# An antibody Fv against a phage associated protein, mutation by mutation

The target was a phage associated protein, or possibly one domain of it. Every structure and binding effect described here was inferred by computation, not observed in an experiment.

Target sequence: MTITHVYVVQSRETGDFLYPSDTGDVGHTPFINQAGFFFDRNEAIETALEEIGDNFIVFGFLTEM

Starting antibody Fv: VH: QVQLLQSGAELVRPGASVTLSCKASGYSFTRRKYHWVKQTPVRGLDWIGAFKAADGERASNQKVKGRAILTADKSSSTAYMELRSLTSEDSAVYYCTREHWTMSPVVWGTGTTVTVSS VL: DVLMTQTPLSLPVSLGGQASISCRSSQSLIDDNGIIDLEWYLQKPGQSPKLLIYKLMLRLSGVPDRFSGSGSGTDFTLKISRVETEDLGVYYCFQNLKDPGTFGGGTKLEIK

Modelled complex:
Amino acid sequence: MTITHVYVVQSRETGDFLYPSDTGDVGHTPFINQAGFFFDRNEAIETALEEIGDNFIVFGFLTEM
Amino acid sequence: QVQLLQSGAELVRPGASVTLSCKASGYSFTRRKYHWVKQTPVRGLDWIGAFKAADGERASNQKVKGRAILTADKSSSTAYMELRSLTSEDSAVYYCTREHWTMSPVVWGTGTTVTVSS
Amino acid sequence: DVLMTQTPLSLPVSLGGQASISCRSSQSLIDDNGIIDLEWYLQKPGQSPKLLIYKLMLRLSGVPDRFSGSGSGTDFTLKISRVETEDLGVYYCFQNLKDPGTFGGGTKLEIK
């Protein structure tokens, strides 16, 4: 069990969180417990910009993995 | 949905070269790393190498060092693997696969069968 | 190269039963952030491989929670509860933390 710094992305427009779908698309979900983890803040920002433009929030926090 | 369309089966002679293509649909072609994986019934899955078009980052397995050339055409969203100096040991199914932000291969092509015969 | 050793090579199981597949690495797969960078793939007959688990225990979306990954820096286990026919095929562990990326030899899950 490891304490890890992770990031999630939320759209300011829809309130949805991003996750890595099994089809290779970026998925959207209203539920934070389904949000995908990024392990690099820049990767989170770049994915958000590509998928939803500049209207987003990146949350960083520690979690057990 | 991201899809990877691989080129058709190849029948080639020993000593020749073959170029396999992998056309991607969907987003983020240049920012995601593409891997090539060889499969035979005896040895299962063997990683060949990876290429990321945005910065030219590449790695390849020492077993194919110098014979496998990984490239991409950004304008057509197509990844390529050229495999040179073919032998019967190169007969296999070759997959291309794309990473997601997970840094893991998620989307796999259907594979290209290469047959090297004398 | 990191050697990935899978056992067993063949795993017969009853439908509804539990399966446990082992993978060992010759080197630690713990990255600079303390995360174990191990993946599990399933290849069903006639299909391309599919990712099930990454970062040791994270399920890709759409993967049922009856699949679970666990382990240490060199010893890894994939457990499948309530095995269904859609679970049959060959399972591979994979690492790409250290160049070159290497797969385990595979474990064929099949019906008793």

Positions are numbered sequentially along each chain, not by an antibody numbering scheme.

In the starting design, heavy-chain H100 and W101 of CDR-H3 lay against the target's surface around P20 and V26. Heavy-chain R31 and R32 of CDR-H1 faced an acidic target helix carrying E43 and E50, while the heavy-chain N-terminus ran beside the target's T23 to D25. The light-chain loops reached the target's D22, F39 and M65.

## Trial 1: heavy-chain 98 and 101

Heavy-chain R to Y at position 98 and W to N at position 101 together ranked far worse. R98 had hydrogen-bonded to the backbone of target G24, and W101 had covered a largely hydrophobic patch including target L18, P20, V26 and F38. A small, polar asparagine plausibly suited that patch poorly, but the mutant could not be placed reliably, and the two effects could not be separated.

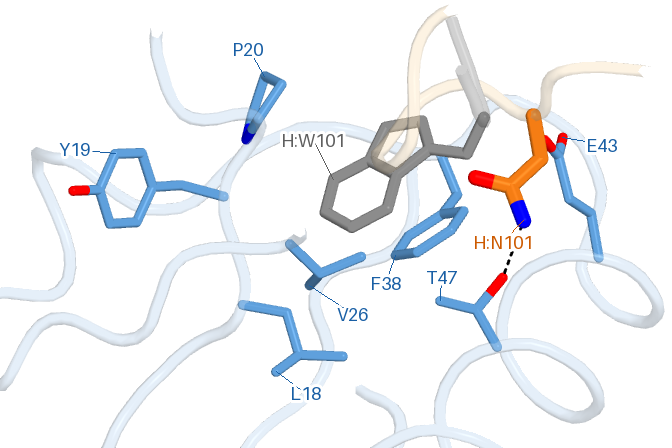
Heavy-chain W to N at position 101 near target L18, P20, V26 and F38, with the old side chain gray, the new one orange and target residues blue. Dashes in these pictures mark polar contacts in a single prediction; the text counts only contacts that most of the models share.

## Trial 2: heavy-chain 107

Heavy-chain V to I at position 107 was predicted to be harmful. Valine had only grazed target T23 and G24, whereas isoleucine pressed against them. Heavy-chain V2 lost its contacts with those same residues, including a backbone hydrogen bond, suggesting that the extra bulk displaced a useful neighbour.

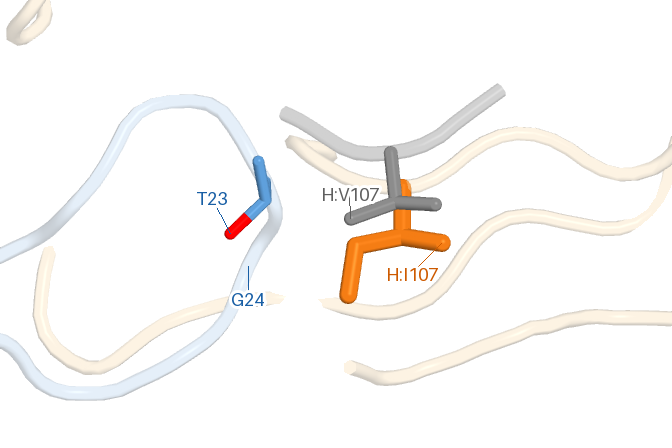
Heavy-chain V to I at position 107, beside target T23 and G24.

## Trial 3: heavy-chain 31

With heavy-chain R to N at position 31, the design ranked worse. Arginine had formed salt bridges with target E43, E46 and E50 and a hydrogen bond with T47. Asparagine only brushed E50, probably lacking the reach and positive charge that this acidic helix favored.

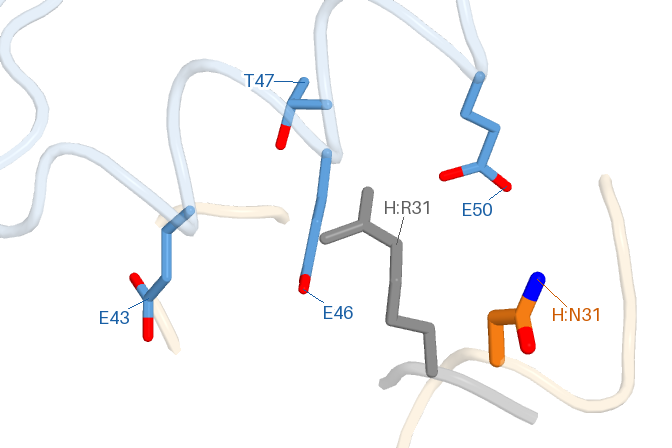
Heavy-chain R to N at position 31, with target E43, E46, T47 and E50.

## Trial 4: heavy-chain 100 and 102

Heavy-chain H to L at position 100 and T to S at position 102 left the ranking about unchanged. Leucine gave up histidine's hydrogen bonds to the target backbone but rested against target G24, D25 and V26. Serine lost threonine's contact with target P20. Nonpolar contact at position 100 may have offset these losses.

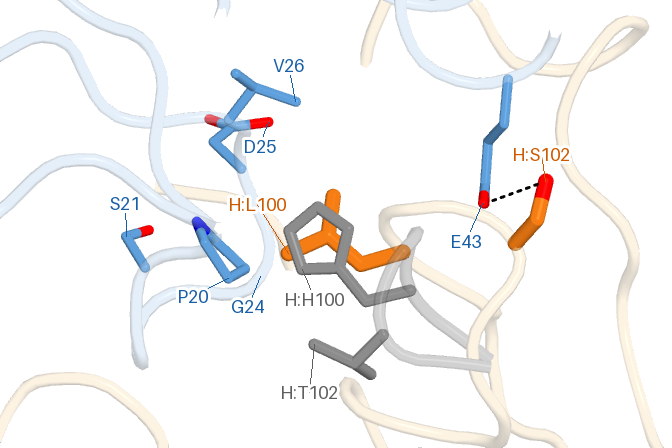
Heavy-chain H to L at position 100 and T to S at position 102, with target P20, G24, D25, V26 and E43.

## Trial 5: heavy-chain 101 and 106

Heavy-chain W to M at position 101 and V to A at position 106 were predicted to be harmless. Methionine still reached target Y19, P20, V26 and F38, though it lost L18, T47 and the hydrogen bond to the F37 backbone. Alanine lost valine's contact with target D22. A long hydrophobic side chain apparently could stand in for tryptophan.

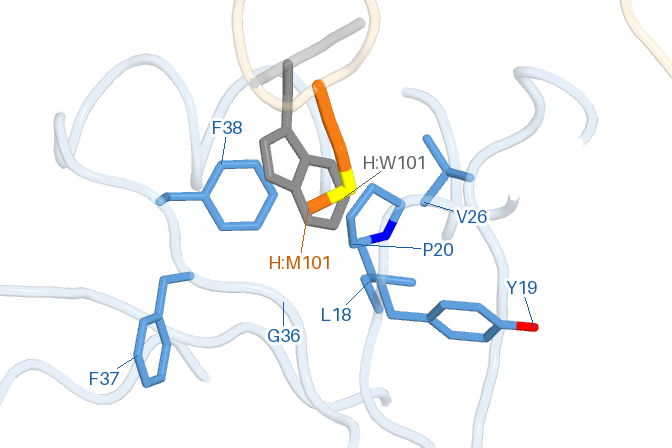
Heavy-chain W to M at position 101, among target L18, Y19, P20, V26 and F38.

## Trial 6: heavy-chain 31 and light-chain 58

Combining heavy-chain R to T at position 31 with light-chain L to R at position 58 ranked far worse. Like asparagine earlier, threonine lost the salt bridges to the target's helix. The new light-chain arginine kept leucine's contact with target M65, but placing a charge beside that nonpolar residue may have added to the cost.

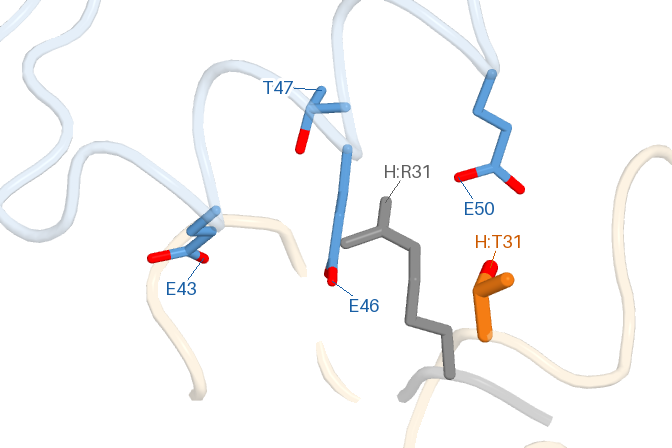
Heavy-chain R to T at position 31, with target E43, E46, T47 and E50.

## Trial 7: heavy-chain 105 and light-chain 35

Heavy-chain P to L at position 105 and light-chain I to V at position 35 ranked better, giving a new best design so far. Neither residue at 105 held a lasting target contact, and valine met target T4 and F39 just as isoleucine had. Heavy-chain M103 replaced T102 against target P20, while heavy-chain R31 and R32 lost their salt bridges to target E43. Removing proline may have let CDR-H3 resettle, though neither mutation was tested alone.

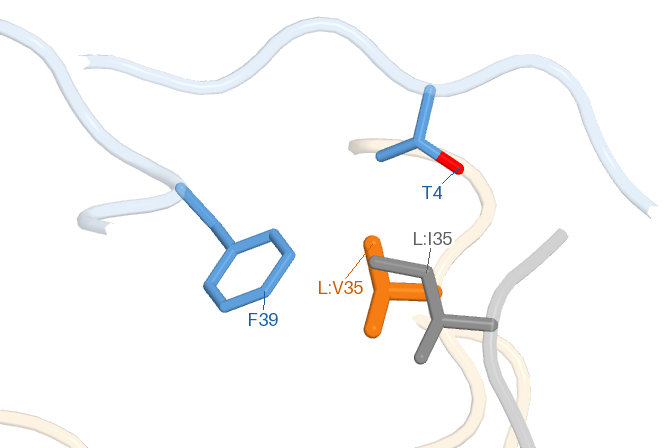
Light-chain I to V at position 35, beside target T4 and F39.

## Trial 8: light-chain 60 and 61

Light-chain L to M at position 60 and S to G at position 61 were predicted to be harmful. The contact at 60 moved from target D22 to P20, and glycine replaced serine's hydrogen bond to D22 with backbone bonds to both. Heavy-chain V2 also lost its hold on target T23 and G24. That loss, or glycine's flexibility, may have outweighed the new bonds.

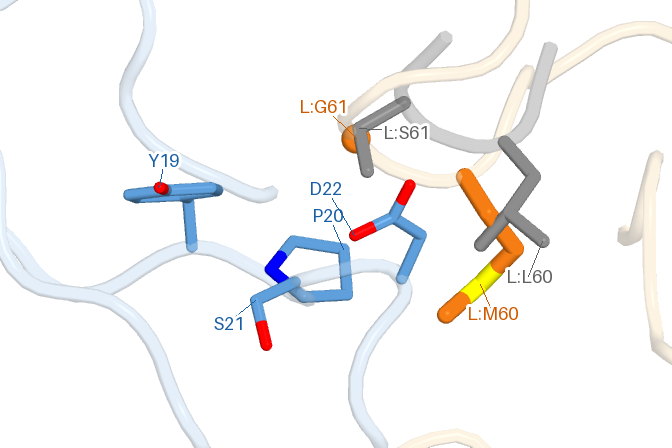
Light-chain L to M at position 60 and S to G at position 61, along target Y19 to D22.

## Trial 9: heavy-chain 100 and light-chain 60

Heavy-chain H to L at position 100, now with light-chain L to F at position 60, was predicted to be helpful, and both were kept. Leucine lay against target P20, G24 and D25, without histidine's hydrogen bond. Phenylalanine extended the contact at 60 from target D22 alone to P20 and S21 as well, and heavy-chain R32 gained salt bridges to target D25 and E51. The ring's broader coverage was a plausible contributor, but its effect was not isolated.

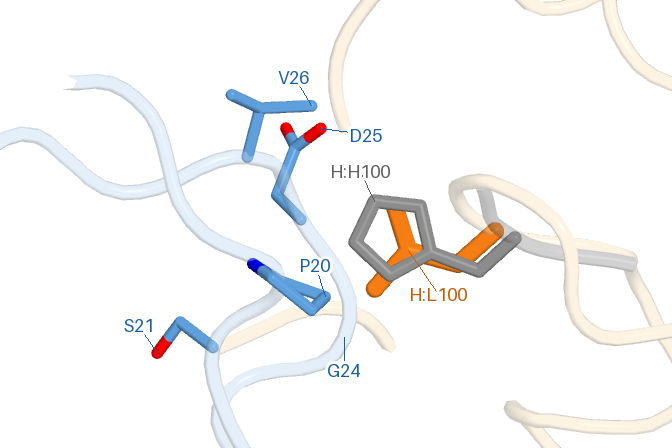
Heavy-chain H to L at position 100, with target P20, S21, G24, D25 and V26.

## Trial 10: heavy-chain 31 and 107

The design ranked far worse with heavy-chain R to F at position 31 and V to P at position 107. Arginine had by then only been resting against target E50, which phenylalanine scarcely reached. Proline lost valine's contact with target G24, and heavy-chain V2 again let go of T23 and G24. Lost charge, a distorted CDR-H3 or both could have been responsible.

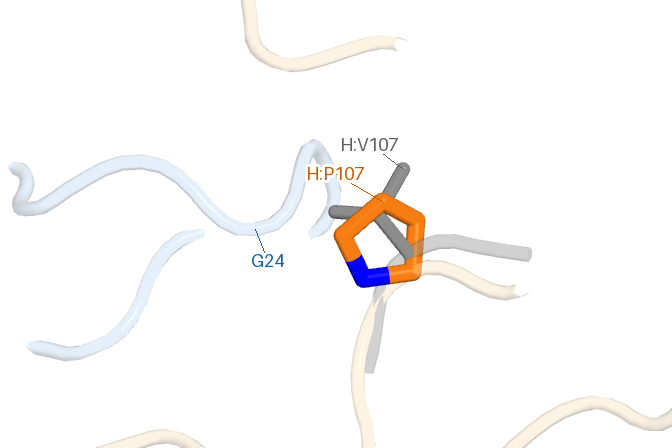
Heavy-chain V to P at position 107, near target G24.

## Trial 11: heavy-chain 100 and light-chain 58

Heavy-chain L to K at position 100 and light-chain L to W at position 58 were predicted to be very harmful. Lysine left target P20, G24 and D25 for V26 and a salt bridge with E51. Tryptophan kept target F39 but traded M65 for F37. The new contacts apparently did not make up for those the leucines had held.

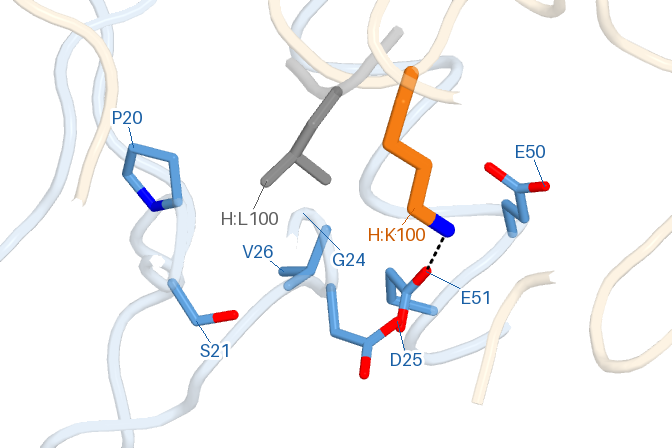
Heavy-chain L to K at position 100, with target P20, G24, D25, V26 and E51.

## Trial 12: heavy-chain 103

Heavy-chain M to I at position 103 ranked better and was carried forward. Methionine had touched target P20, whereas isoleucine made no persistent target contact; elsewhere, light-chain N33 gained contact with target F39. The contacts did not clearly explain the gain, though a β-branched residue might have steadied the loop.

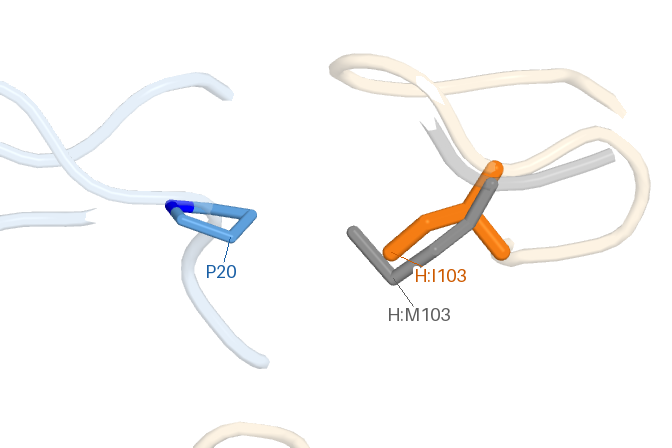
Heavy-chain M to I at position 103, near target P20.

## Trial 13: light-chain 101

Light-chain G to S at position 101 made no real difference to the ranking. Neither residue engaged the target, so this CDR-L3 site apparently had room for a small polar side chain but nothing to gain from it.

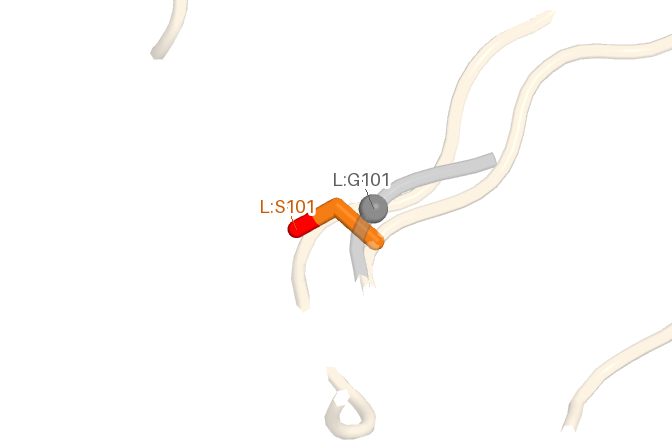
Light-chain G to S at position 101, with no target residue close enough to draw.

## Trial 14: light-chain 54

Light-chain Y to P at position 54 ranked far worse. This framework tyrosine had only skimmed target P20, and proline made no lasting contact. Heavy-chain V2, L100 and V107 lost contacts with target D25, V26 and G24, respectively. The damage was probably structural, since proline removes both an aromatic ring and a backbone hydrogen-bond donor just before CDR-L2.

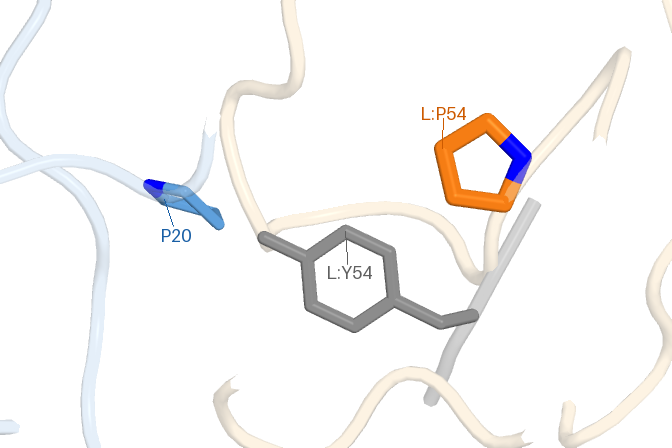
Light-chain Y to P at position 54, near target P20.

## Trial 15: heavy-chain 32

Heavy-chain R to Y at position 32 was predicted to be harmless. Tyrosine lost arginine's salt bridge to target E51, but heavy-chain R31 formed bridges to E50 and E51, apparently covering for its neighbour.

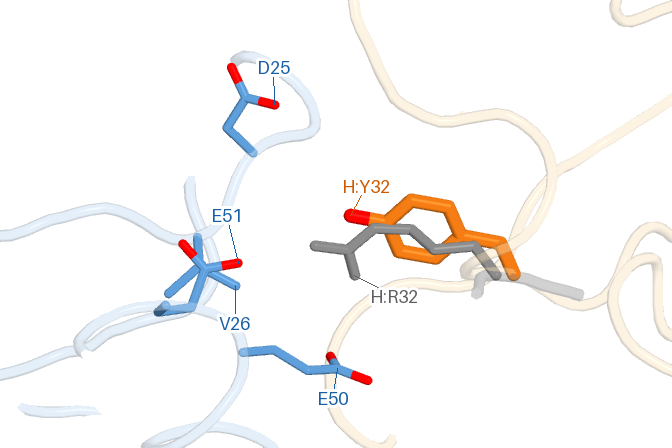
Heavy-chain R to Y at position 32, with target D25, V26, E50 and E51.

## Trial 16: heavy-chain 28 and 57

Heavy-chain S to N at position 28 and E to D at position 57 ranked about level with the best design so far. Asparagine lost serine's hydrogen bond to target E50, while heavy-chain R32 gained a possibly compensating salt bridge there. Position 57 engaged the target in neither form.

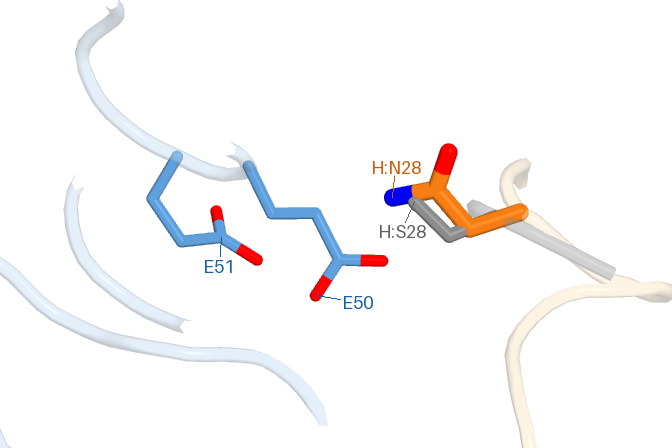
Heavy-chain S to N at position 28, beside target E50 and E51.

## Trial 17: heavy-chain 52

Heavy-chain K to N at position 52 was predicted to be neutral. This CDR-H2 site made no sustained target contact before or after, which probably explains why its charge was dispensable.

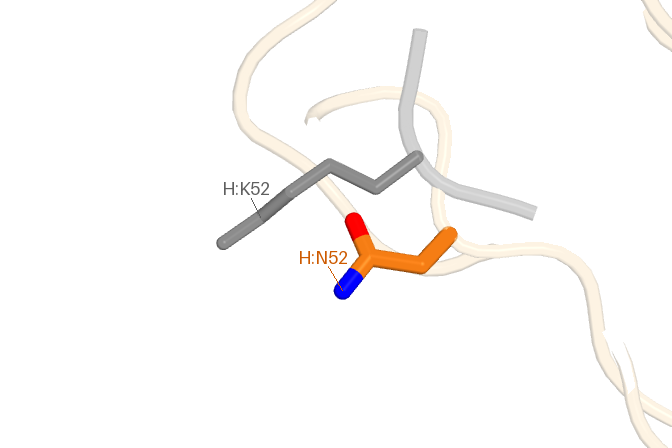
Heavy-chain K to N at position 52, with no target residue close enough to draw.

## The final design and what the target wants

The best design overall came from trial 12. It ranked far better than the start, and its interface was predicted with confidence. It carried heavy-chain L100, I103 and L105 with light-chain V35 and F60.

Final sequence: VH: QVQLLQSGAELVRPGASVTLSCKASGYSFTRRKYHWVKQTPVRGLDWIGAFKAADGERASNQKVKGRAILTADKSSSTAYMELRSLTSEDSAVYYCTRELWTISLVVWGTGTTVTVSS VL: DVLMTQTPLSLPVSLGGQASISCRSSQSLIDDNGVIDLEWYLQKPGQSPKLLIYKLMLRFSGVPDRFSGSGSGTDFTLKISRVETEDLGVYYCFQNLKDPGTFGGGTKLEIK

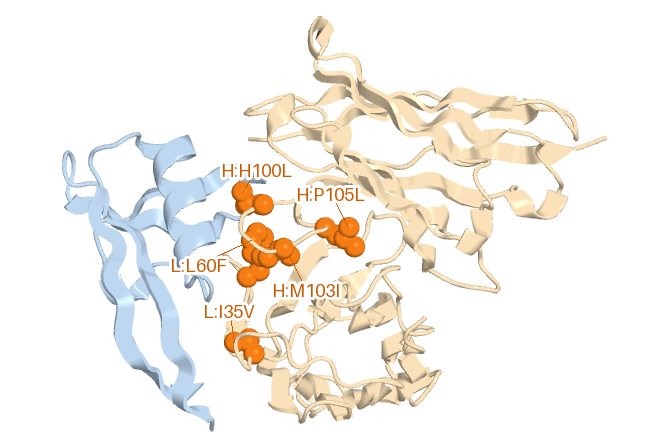
The final complex, with the target pale blue, the binder pale orange and side chains that differ from the start as orange spheres.

The predictions favored a hydrophobic centre: tryptophan or methionine at heavy-chain 101 over target Y19, P20, V26 and F38, with leucine beside it at 100. On the light chain, the favored design placed phenylalanine at 60 along target P20 to D22, and leucine at 58 against F39 and M65. Heavy-chain V2, R98 and V107 held the target's T23 to D25 stretch, where space seemed tight.

Positive charge in CDR-H1 suited the acidic helix. Every design that replaced heavy-chain R31 ranked lower, although it made no firm contact in the final model, whereas R32 could be replaced. Heavy-chain I103 and L105 may have helped through loop shape.

The predictions argued against extra bulk at heavy-chain 107 and proline at light-chain 54. Less certainly, because these were tested only in pairs, they disfavored asparagine at heavy-chain 101, lysine at 100, proline at 107, and arginine or tryptophan at light-chain 58.